Designing an antibody Fv against a DUF2283 protein

The target is a DUF2283 domain-containing protein from a marine sediment metagenome: MIKHVEYDRKANAIYIYFSDKAVAHTKKLDDMRYIDYDSEDAIVGVELLRVNDAVITDNLPNRAEIERALANKGIRAYA

The starting Fv, numbered sequentially along each chain, is: VH: QVQLVQSGAELKKPGSSVKVSCKASGYTFTDYAMNWVKQAPGQGLEWIGRIYPDDGSAHYNQDFKDKATLTVDKSTNTAYMELSSLRSEDTAVYYCARGIVGALADWGQGTLVTVSS VL: DIQMTQSPSTLSASVGDRVTITCKASENIFRRLSWYQQKPGKAPKLLIYGATILQTGVPSRFSGSGSGTDFTLTISSLQPDDFATYYCGQKRPQTITFGQGTKVEVK

Predicted starting complex, target first:
């Protein structure tokens, strides 16, 4: 469940938080998409860049929840 | 046009407390975490913690979790930091700063807190 | 905790010099690195975020490079306004840490 959303319209970036735990490991999906995990491999958050071009949500954890959060901020998403 | 205006300097005795305010304008207050940073005289920057104004939840540097308490008042777009049980090593300039993804984008002017007997 | 180590601690330079300041992270932080400028008695000012992206209003003589653990701030031609202390910082969702600072002073 999403805890916080940090959307920076000027920097064209969004961070979606799922927990307050420390980040232990980051998975780079590509230059625009990073997934942060805690020491137990649970999701901490997702960093999305260049969101004005729309966000590719394929392979994101909690994809449906993330897509709803993006839509709520007016950010387009593609599978 | 983002502005963060902090309360004025404070002179405090050891053992007392202080509450520093940071009034925000020029952006949607609830969209960004408010951060607090300590700079002791002649020293570098040390992050204290941040608060999310949307739900009032806060996250603290472990070194400050028993020293600082962060709150917000959404109706006035104001963040607060309270420092308890003041000691001489708490003498510093304290900044509020608006967080963005990856950085602290806008900073208040700083509030000098001096703790002396 | 992620440790951020800047070098040098102090740098003497003249107007017109090319200035390079380095920042090393104790673990991979990808491009999650920012640079700040601070003048005496004033608040820090964000210069660069995302390792390479210039903040609005920052002169183009400032540039940032690096990723992973090794990052560099470069001032291509130092101006009188650039004598200041520079900090790198990393911002993860749960923690923010700063380097110890690099003072750029008149030679």
């Amino acid at each position: 469940m999403i805890k916080h959303v940090e959307y920076d319209r000027k920097a064209n970036a969004i961070y979606i938080y799922f927990s307050d735990k420390a980040v232990a490991h980051t998975k780079k999906l590509d230059d625009m998409r990073y997934i942060d995990y805690d020491s137990e491999d649970a999701i901490v958050g997702v960093e999305l860049l260049r969101v004005n071009d729309a966000v590719i949500t394929d392979n994101l954890p909690n994809r449906a929840e993330i897509e709803r959060a993006l839509a709520n901020k007016g950010i387009r998403a593609y599978a | 046009q983002v502005q963060l205006v902090q309360s004025g300097a404070e002179l405090k005795k050891p053992g007392s407390s202080v509450k520093v305010s940071c009034k925000a304008s020029g952006y949607t207050f609830t969209d960004y975490a408010m951060n607090w940073v300590k700079q002791a005289p002649g020293q570098g920057l040390e992050w204290i913690g941040r608060i999310y104004p949307d739900d009032g939840s806060a996250h603290y540097n472990q070194d400050f979790k028993d020293k600082a308490t962060l709150t917000v008042d959404k109706s006035t777009n104001t963040a607060y930091m309270e420092l308890s049980s003041l000691r001489s090593e708490d003498t510093a300039v304290y900044y509020c700063a608006r967080g963005i993804v990856g950085a602290l984008a806008d900073w208040g002017q700083g509030t000098l807190v001096t703790v002396s007997s | 905790d992620i440790q951020m180590t800047q070098s040098p601690s102090t740098l003497s330079a003249s107007v017109g010099d090319r200035v390079t300041i380095t920042c090393k992270a104790s673990e991979n932080i990808f491009r999650r690195l920012s640079w700040y400028q601070q003048k005496p008695g004033k608040a820090p000012k964000l210069l660069i975020y995302g390792a390479t992206i210039l903040q609005t209003g920052v002169p183009s003589r400032f540039s940032g490079s690096g990723s992973g653990t090794d990052f560099t701030l470069t001032i291509s031609s130092l101006q009188p306004d650039d004598f200041a202390t520079y900090y790198c910082g990393q911002k993860r969702p749960q923690t923010i840490t700063f380097g110890q600072g690099t003072k750029v002073e008149v030679k």

Every structure and every verdict on binding here comes from computation, with nothing measured.

Binding with heavy Tyr32 to Val and light Arg32 to Gly is predicted to worsen. The CDR-H1 tyrosine hydrogen-bonds to the backbone of target Tyr7, and the CDR-L1 arginine forms salt bridges with target Asp36 and Glu47. Neither replacement has a polar side chain to do that work. The mutant cannot be placed reliably, and either edit could be responsible.

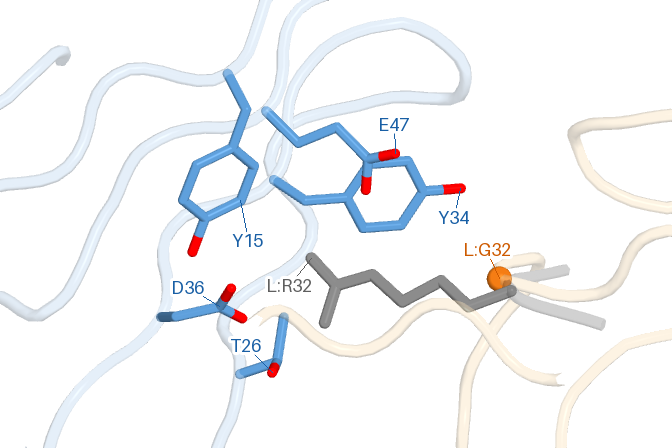
Light Arg32 to Gly near target Asp36 and Glu47, with the old side chain gray, the new one orange and target residues blue. Each close-up shows one of several predicted models, with close polar atoms joined by dashes; the text follows the consensus of the predictions, so the two can differ.

The mutant with heavy Asp31 to Ile is expected to bind more loosely than the parent sequence. This CDR-H1 aspartate only grazes target Val5, Glu6 and Lys73, and the mutant has no trustworthy pose, so contacts explain little. Perhaps a hydrophobe is ill suited to this charged edge.

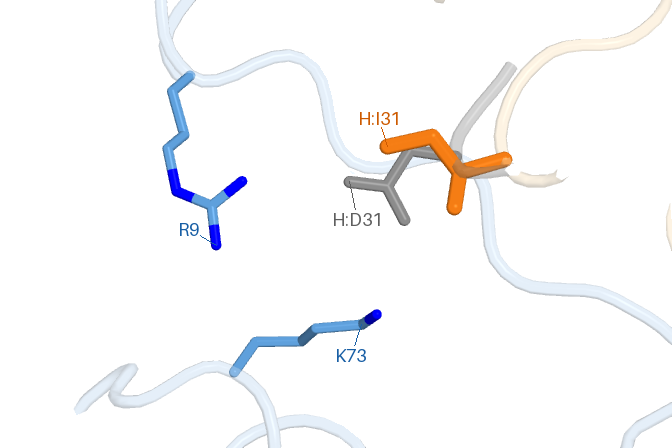
Heavy Asp31 to Ile, with target Arg9 and Lys73.

Carrying light Arg32 to His and light Gln94 to Arg, the binder is predicted to be badly impaired. Gln94, in CDR-L3, hydrogen-bonds to the backbone of target Ser19 and lies against target Asp20, Lys21, Ala22 and Val44. Arginine may be too long for that spot, while histidine is a poor stand-in for the salt-bridging Arg32. No dependable complex emerges to check either idea.

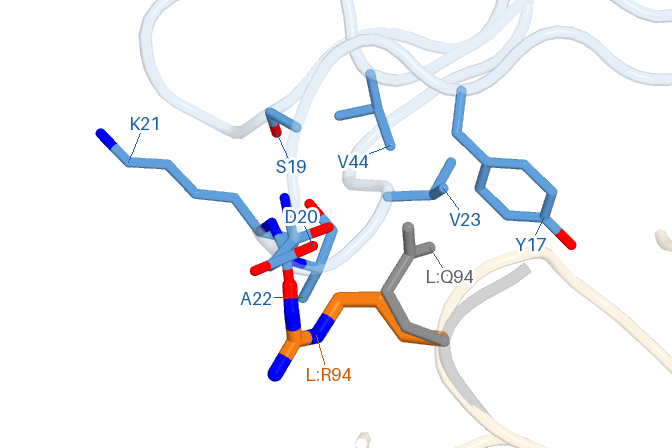
Light Gln94 to Arg beside the target stretch from Ser19 to Val23.

With heavy Tyr32 to Arg and heavy Val101 to Ile, predicted affinity roughly matches the parent sequence. Arginine keeps the hydrogen bond to the target Tyr7 backbone and also leans on target Asp8. In CDR-H3, isoleucine retains valine's contacts with target Ala13 and Ile14, gives up Glu47 and reaches Glu6, Asp8 and Tyr15. The pair is tolerated but brings no net gain, and is not kept.

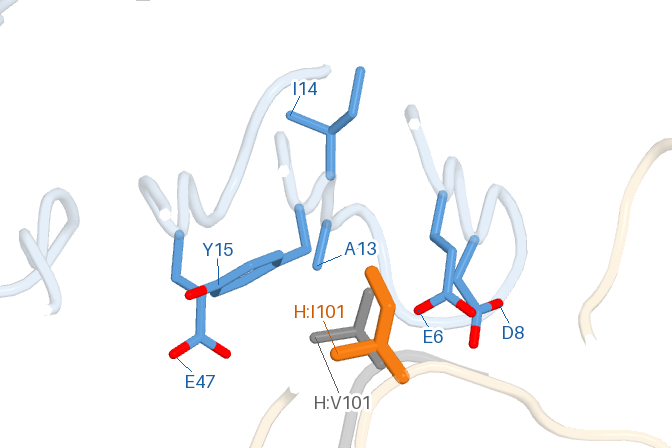
Heavy Val101 to Ile among target Glu6, Asp8, Ala13, Ile14, Tyr15 and Glu47.

Binding with light Pro93 to Leu worsens in the prediction. The CDR-L3 proline nestles against target Tyr15, Tyr17 and Val23. Leucine is also hydrophobic, yet gives no reliable pose, so I suspect the ring's compact shape or its restraint on the loop is what counts.

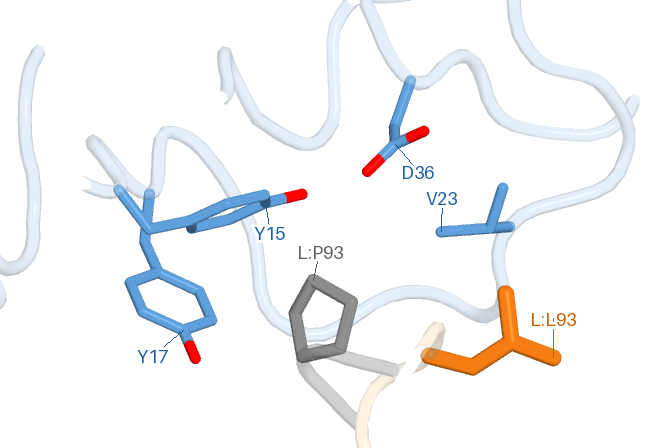
Light Pro93 to Leu, with target Tyr15, Tyr17 and Val23.

The mutant with light Arg32 to His alone is computed to be a looser binder, and its placement is uncertain. Histidine is shorter and mostly neutral, so it probably cannot bridge target Asp36 and Glu47. The drop is smaller than when Arg94 accompanies it, suggesting that Arg94 does harm of its own.

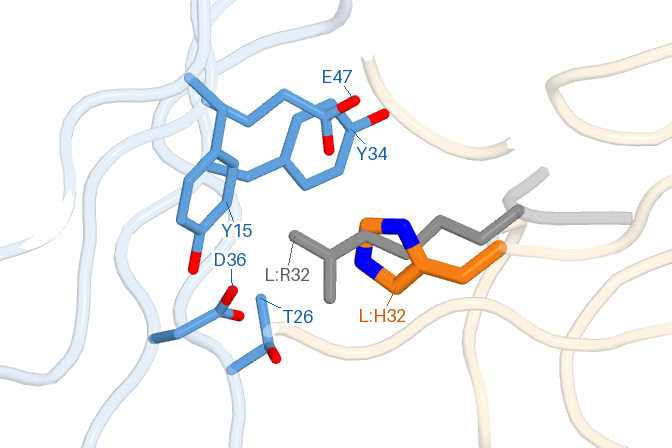
Light Arg32 to His near target Asp36 and Glu47.

Carrying heavy Asp31 to Tyr, the binder is predicted to be weaker than the parent sequence, again without a settled pose. Two larger, uncharged residues have now fared poorly here. Aspartate's charge near target Lys73 may help, although its faint contacts cannot establish that.

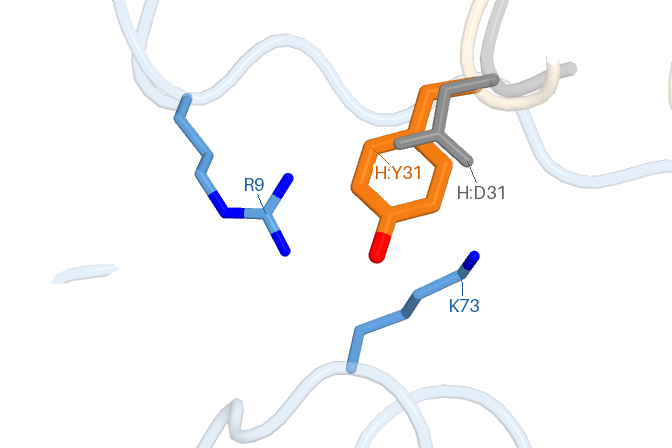
Heavy Asp31 to Tyr, with target Arg9 and Lys73.

With heavy Ile100 to Thr and light Gln94 to Asn, predicted affinity rises greatly. In CDR-H3, isoleucine merely rests against target Asp8, whereas threonine offers it a hydrogen bond. The shorter Asn94 trades the bond to target Ser19 for bonds to the backbone of target Asp20 and Lys21. Elsewhere, heavy Arg50 gains a salt bridge with target Asp20 and heavy Val101 reaches target Asp8, while light Lys91 loses its bridge to target Glu6. The credit cannot be divided from this mutant, which becomes the parent sequence.

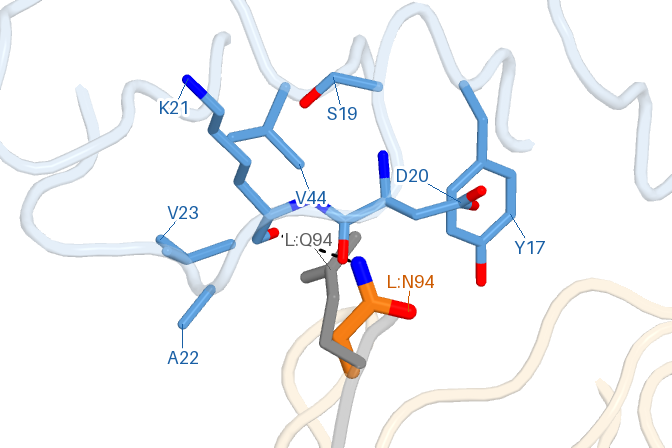
Light Gln94 to Asn beside target Ser19, Asp20 and Lys21.

Binding with light Arg31 to Gly is predicted to weaken. This CDR-L1 arginine only brushes target Asp31, and glycine makes no lasting contact. Heavy Asp31 even gains a salt bridge with target Lys73, so the contacts do not account for the decline. Lost attraction to an acidic surface, or a floppier loop, might.

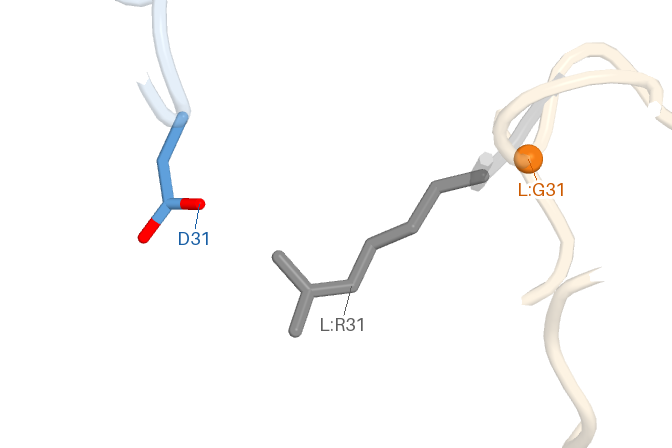
Light Arg31 to Gly, with target Asp31.

The mutant with heavy Tyr52 to Asn and light Pro93 to Leu is expected to bind far more loosely, and cannot be placed with any assurance. Tyr52, in CDR-H2, lies against target His4 and Tyr17 and hydrogen-bonds to target Glu6 and Tyr17. Asparagine lacks that broad ring, so both chains may lose their hold around target Tyr17. Leu93 is already unfavorable alone, which leaves the share of Asn52 uncertain.

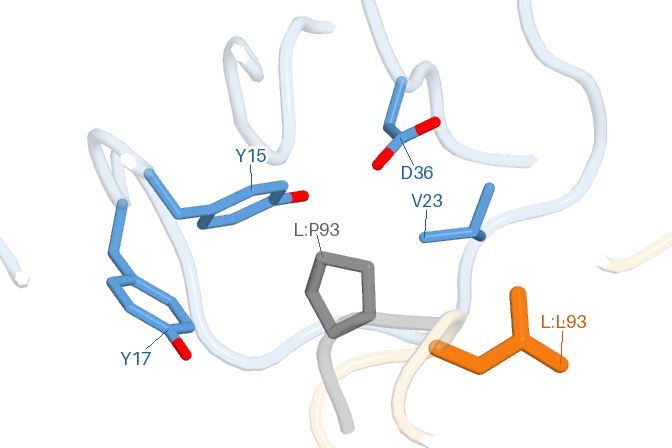
Light Pro93 to Leu near target Tyr15, Tyr17 and Val23.

Carrying heavy Tyr32 to His and light Arg32 to Met, the binder is severely impaired in the prediction, with no credible pose. In this parent sequence, light Arg32 hydrogen-bonds to target Thr26 as well as making its salt bridges. Methionine offers length without charge, and histidine may fall short of the target Tyr7 backbone, but their effects cannot be separated.

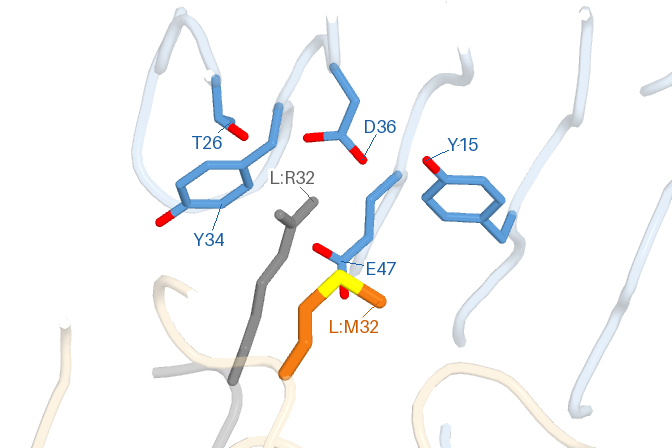
Light Arg32 to Met near target Thr26, Asp36 and Glu47.

With heavy Thr100 to Ile and light Asn94 to Asp, predicted affinity stays about level. Isoleucine returns to simple packing on target Asp8, and aspartate shifts toward target Ala22 and Val23, bonding to the backbone of the latter. Light Lys91 recovers its bridge to target Glu6, while heavy Asp54 loses a bond to target His4. Since this mutant differs from the start only at light 94, a shorter side chain there seems to deliver much of the earlier gain. The parent sequence keeps Thr100 and Asn94.

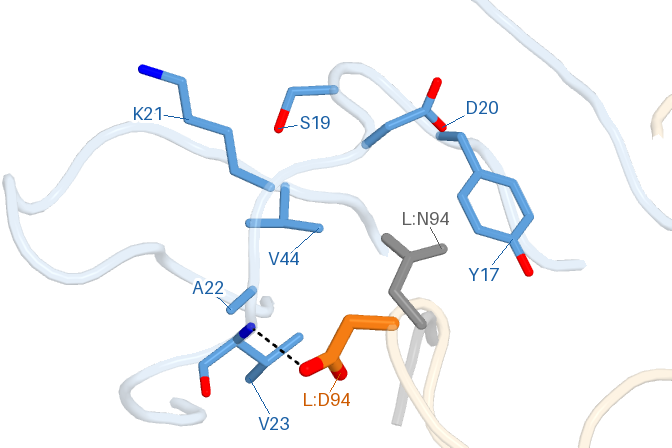
Light Asn94 to Asp, with target Ser19 through Val23.

Binding with light Arg32 to Tyr and light Thr95 to Ile is predicted to worsen sharply, leaving no reliable complex. Thr95, in CDR-L3, hardly meets target Ala22. The likelier cause is a neutral ring replacing the charge that serves target Asp36 and Glu47, though Ile95 is untested alone.

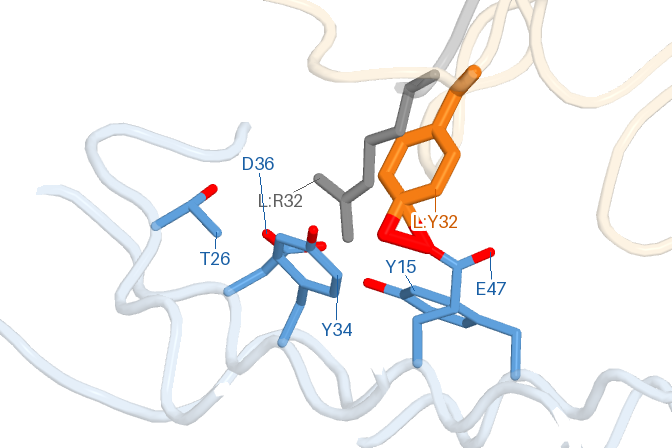
Light Arg32 to Tyr near target Asp36 and Glu47.

The mutant with light Gln55 to Glu and light Ile96 to Val is expected to bind more tightly, and becomes the parent sequence. Neither position, in CDR-L2 and CDR-L3 respectively, touches the target steadily before or after. The backbone of light Pro93 gains a hydrogen bond to target Tyr17, and heavy Val101 loses contact with target Glu6. The benefit may be indirect, through loop seating or overall charge, and cannot be assigned to either edit.

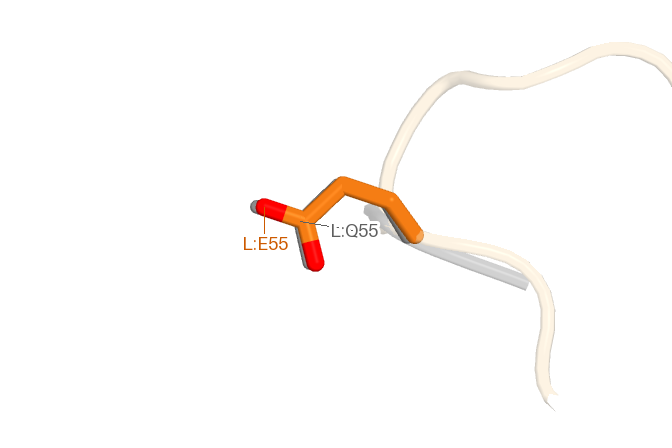
Light Gln55 to Glu, with no target residue close enough to draw.

Carrying heavy Gly99 to Glu and heavy Thr100 to Ser, the binder is predicted to be much weaker. Serine hydrogen-bonds to target Asp8, where threonine packs in this parent sequence. Glutamate bonds to target Tyr17, but puts a negative charge beside target Glu6, which glycine scarcely touches. Heavy Arg50 also loses its bridge to target Asp20, and heavy Ser57 its bond to target His4. Repulsion is my leading suspect, though the serine may contribute.

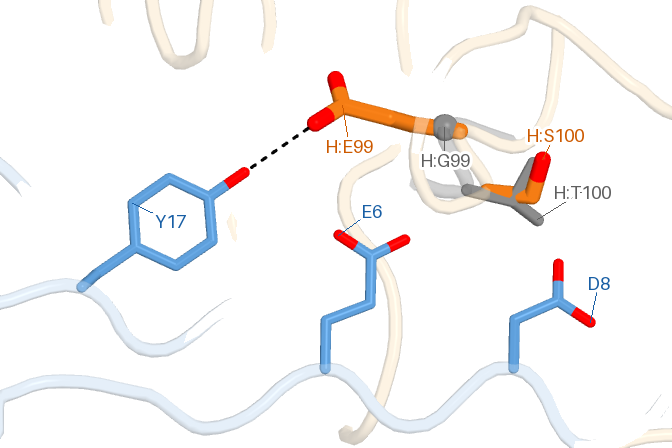
Heavy Gly99 to Glu and Thr100 to Ser, with target Glu6, Asp8 and Tyr17.

With heavy Asp31 to Lys and heavy His59 to Glu, predicted affinity falls steeply and the pose is unresolved. His59, in CDR-H2, hydrogen-bonds to the backbone of target Asp20 and rests on target Lys21. The edits could bring like charges together twice, Glu59 near target Asp20 and Lys31 near target Lys73, and either might be costly.

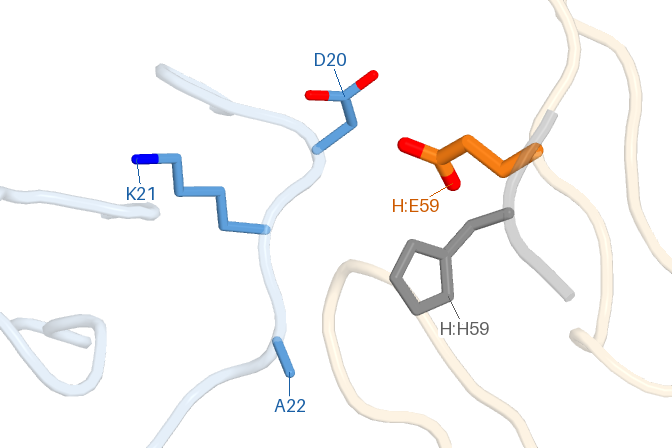
Heavy His59 to Glu beside target Asp20, Lys21 and Ala22.

Binding with heavy Tyr32 to Arg and light Arg32 to Thr is predicted to worsen greatly, with no dependable pose. The tyrosine here packs on target Glu6 and bonds to the target Tyr7 backbone. Arginine preserved that bond when paired with Ile101, so suspicion falls mainly on the short, neutral threonine, which cannot make the salt bridges to target Asp36 and Glu47.

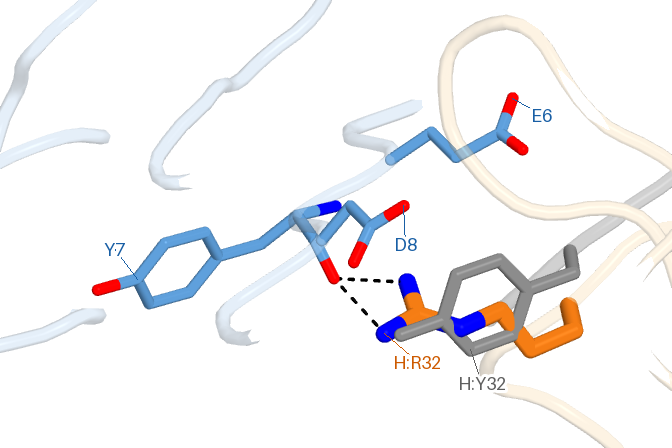
Heavy Tyr32 to Arg, with target Glu6, Tyr7 and Asp8.

The mutant with heavy Tyr52 to Trp is computed to bind more tightly than the parent sequence, and is kept. Tryptophan gives up the hydrogen bond to target Glu6 but packs across target His4, Glu6 and Tyr17. Light Lys91 regains its salt bridge with target Glu6 and heavy Val101 packs there again, while light Pro93 loses its backbone bond to target Tyr17. The broader ring plausibly covers this strand surface better.

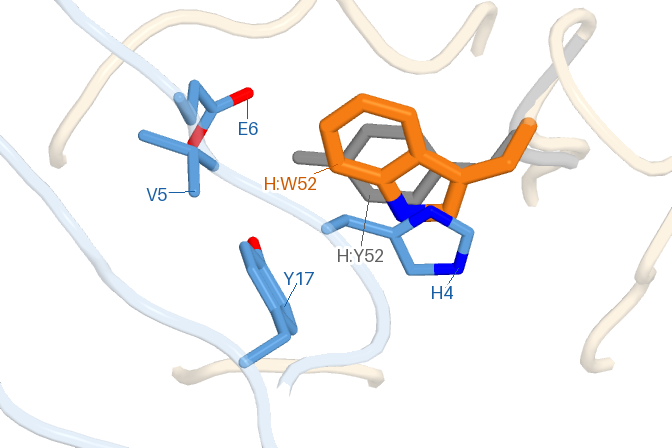
Heavy Tyr52 to Trp, with target His4, Val5, Glu6 and Tyr17.

That mutant is the best design overall, predicted to bind far better than the start through a confidently modelled interface. It carries heavy Trp52 and Thr100 and light Glu55, Asn94 and Val96, with Glu55 now forming a salt bridge to target Lys10.

Its sequence is: VH: QVQLVQSGAELKKPGSSVKVSCKASGYTFTDYAMNWVKQAPGQGLEWIGRIWPDDGSAHYNQDFKDKATLTVDKSTNTAYMELSSLRSEDTAVYYCARGTVGALADWGQGTLVTVSS VL: DIQMTQSPSTLSASVGDRVTITCKASENIFRRLSWYQQKPGKAPKLLIYGATILETGVPSRFSGSGSGTDFTLTISSLQPDDFATYYCGQKRPNTVTFGQGTKVEVK

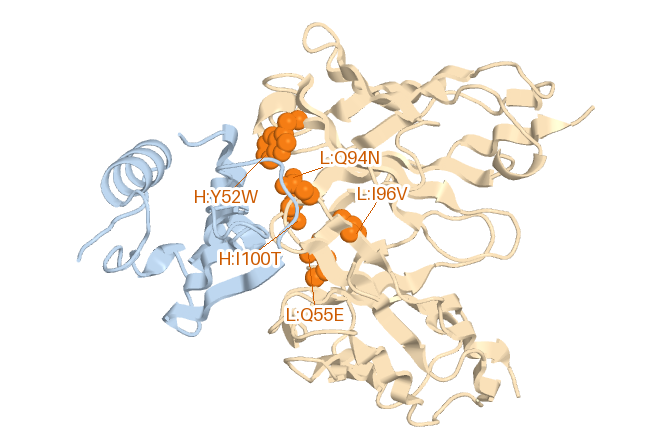
The final complex, with the target pale blue, the binder pale orange and side chains that differ from the start as orange spheres.

Against this target, the predictions favor arginine at light 32 for target Asp36 and Glu47, a large aromatic at heavy 52 over target His4 and Tyr17, and proline at light 93 against target Tyr15, Tyr17 and Val23. Light 94 does best with a short polar side chain, Asn or Asp, that bonds to the target loop backbone. Heavy 32 appears to need a donor that reaches the target Tyr7 backbone, heavy 101 accommodates a branched hydrophobe, and heavy 100 accepts Thr or Ile in the pairings tried. Heavy Arg50 and light Lys91 and Glu55 supply further charge partners in the final model.

The predictions disfavor replacing light Arg32 or Pro93, and also heavy Asp31 or light Arg31 despite their faint contacts. On the weaker evidence of paired edits, they also argue against a long side chain at light 94 and against acids at heavy 99 or 59, close to target Glu6 and Asp20.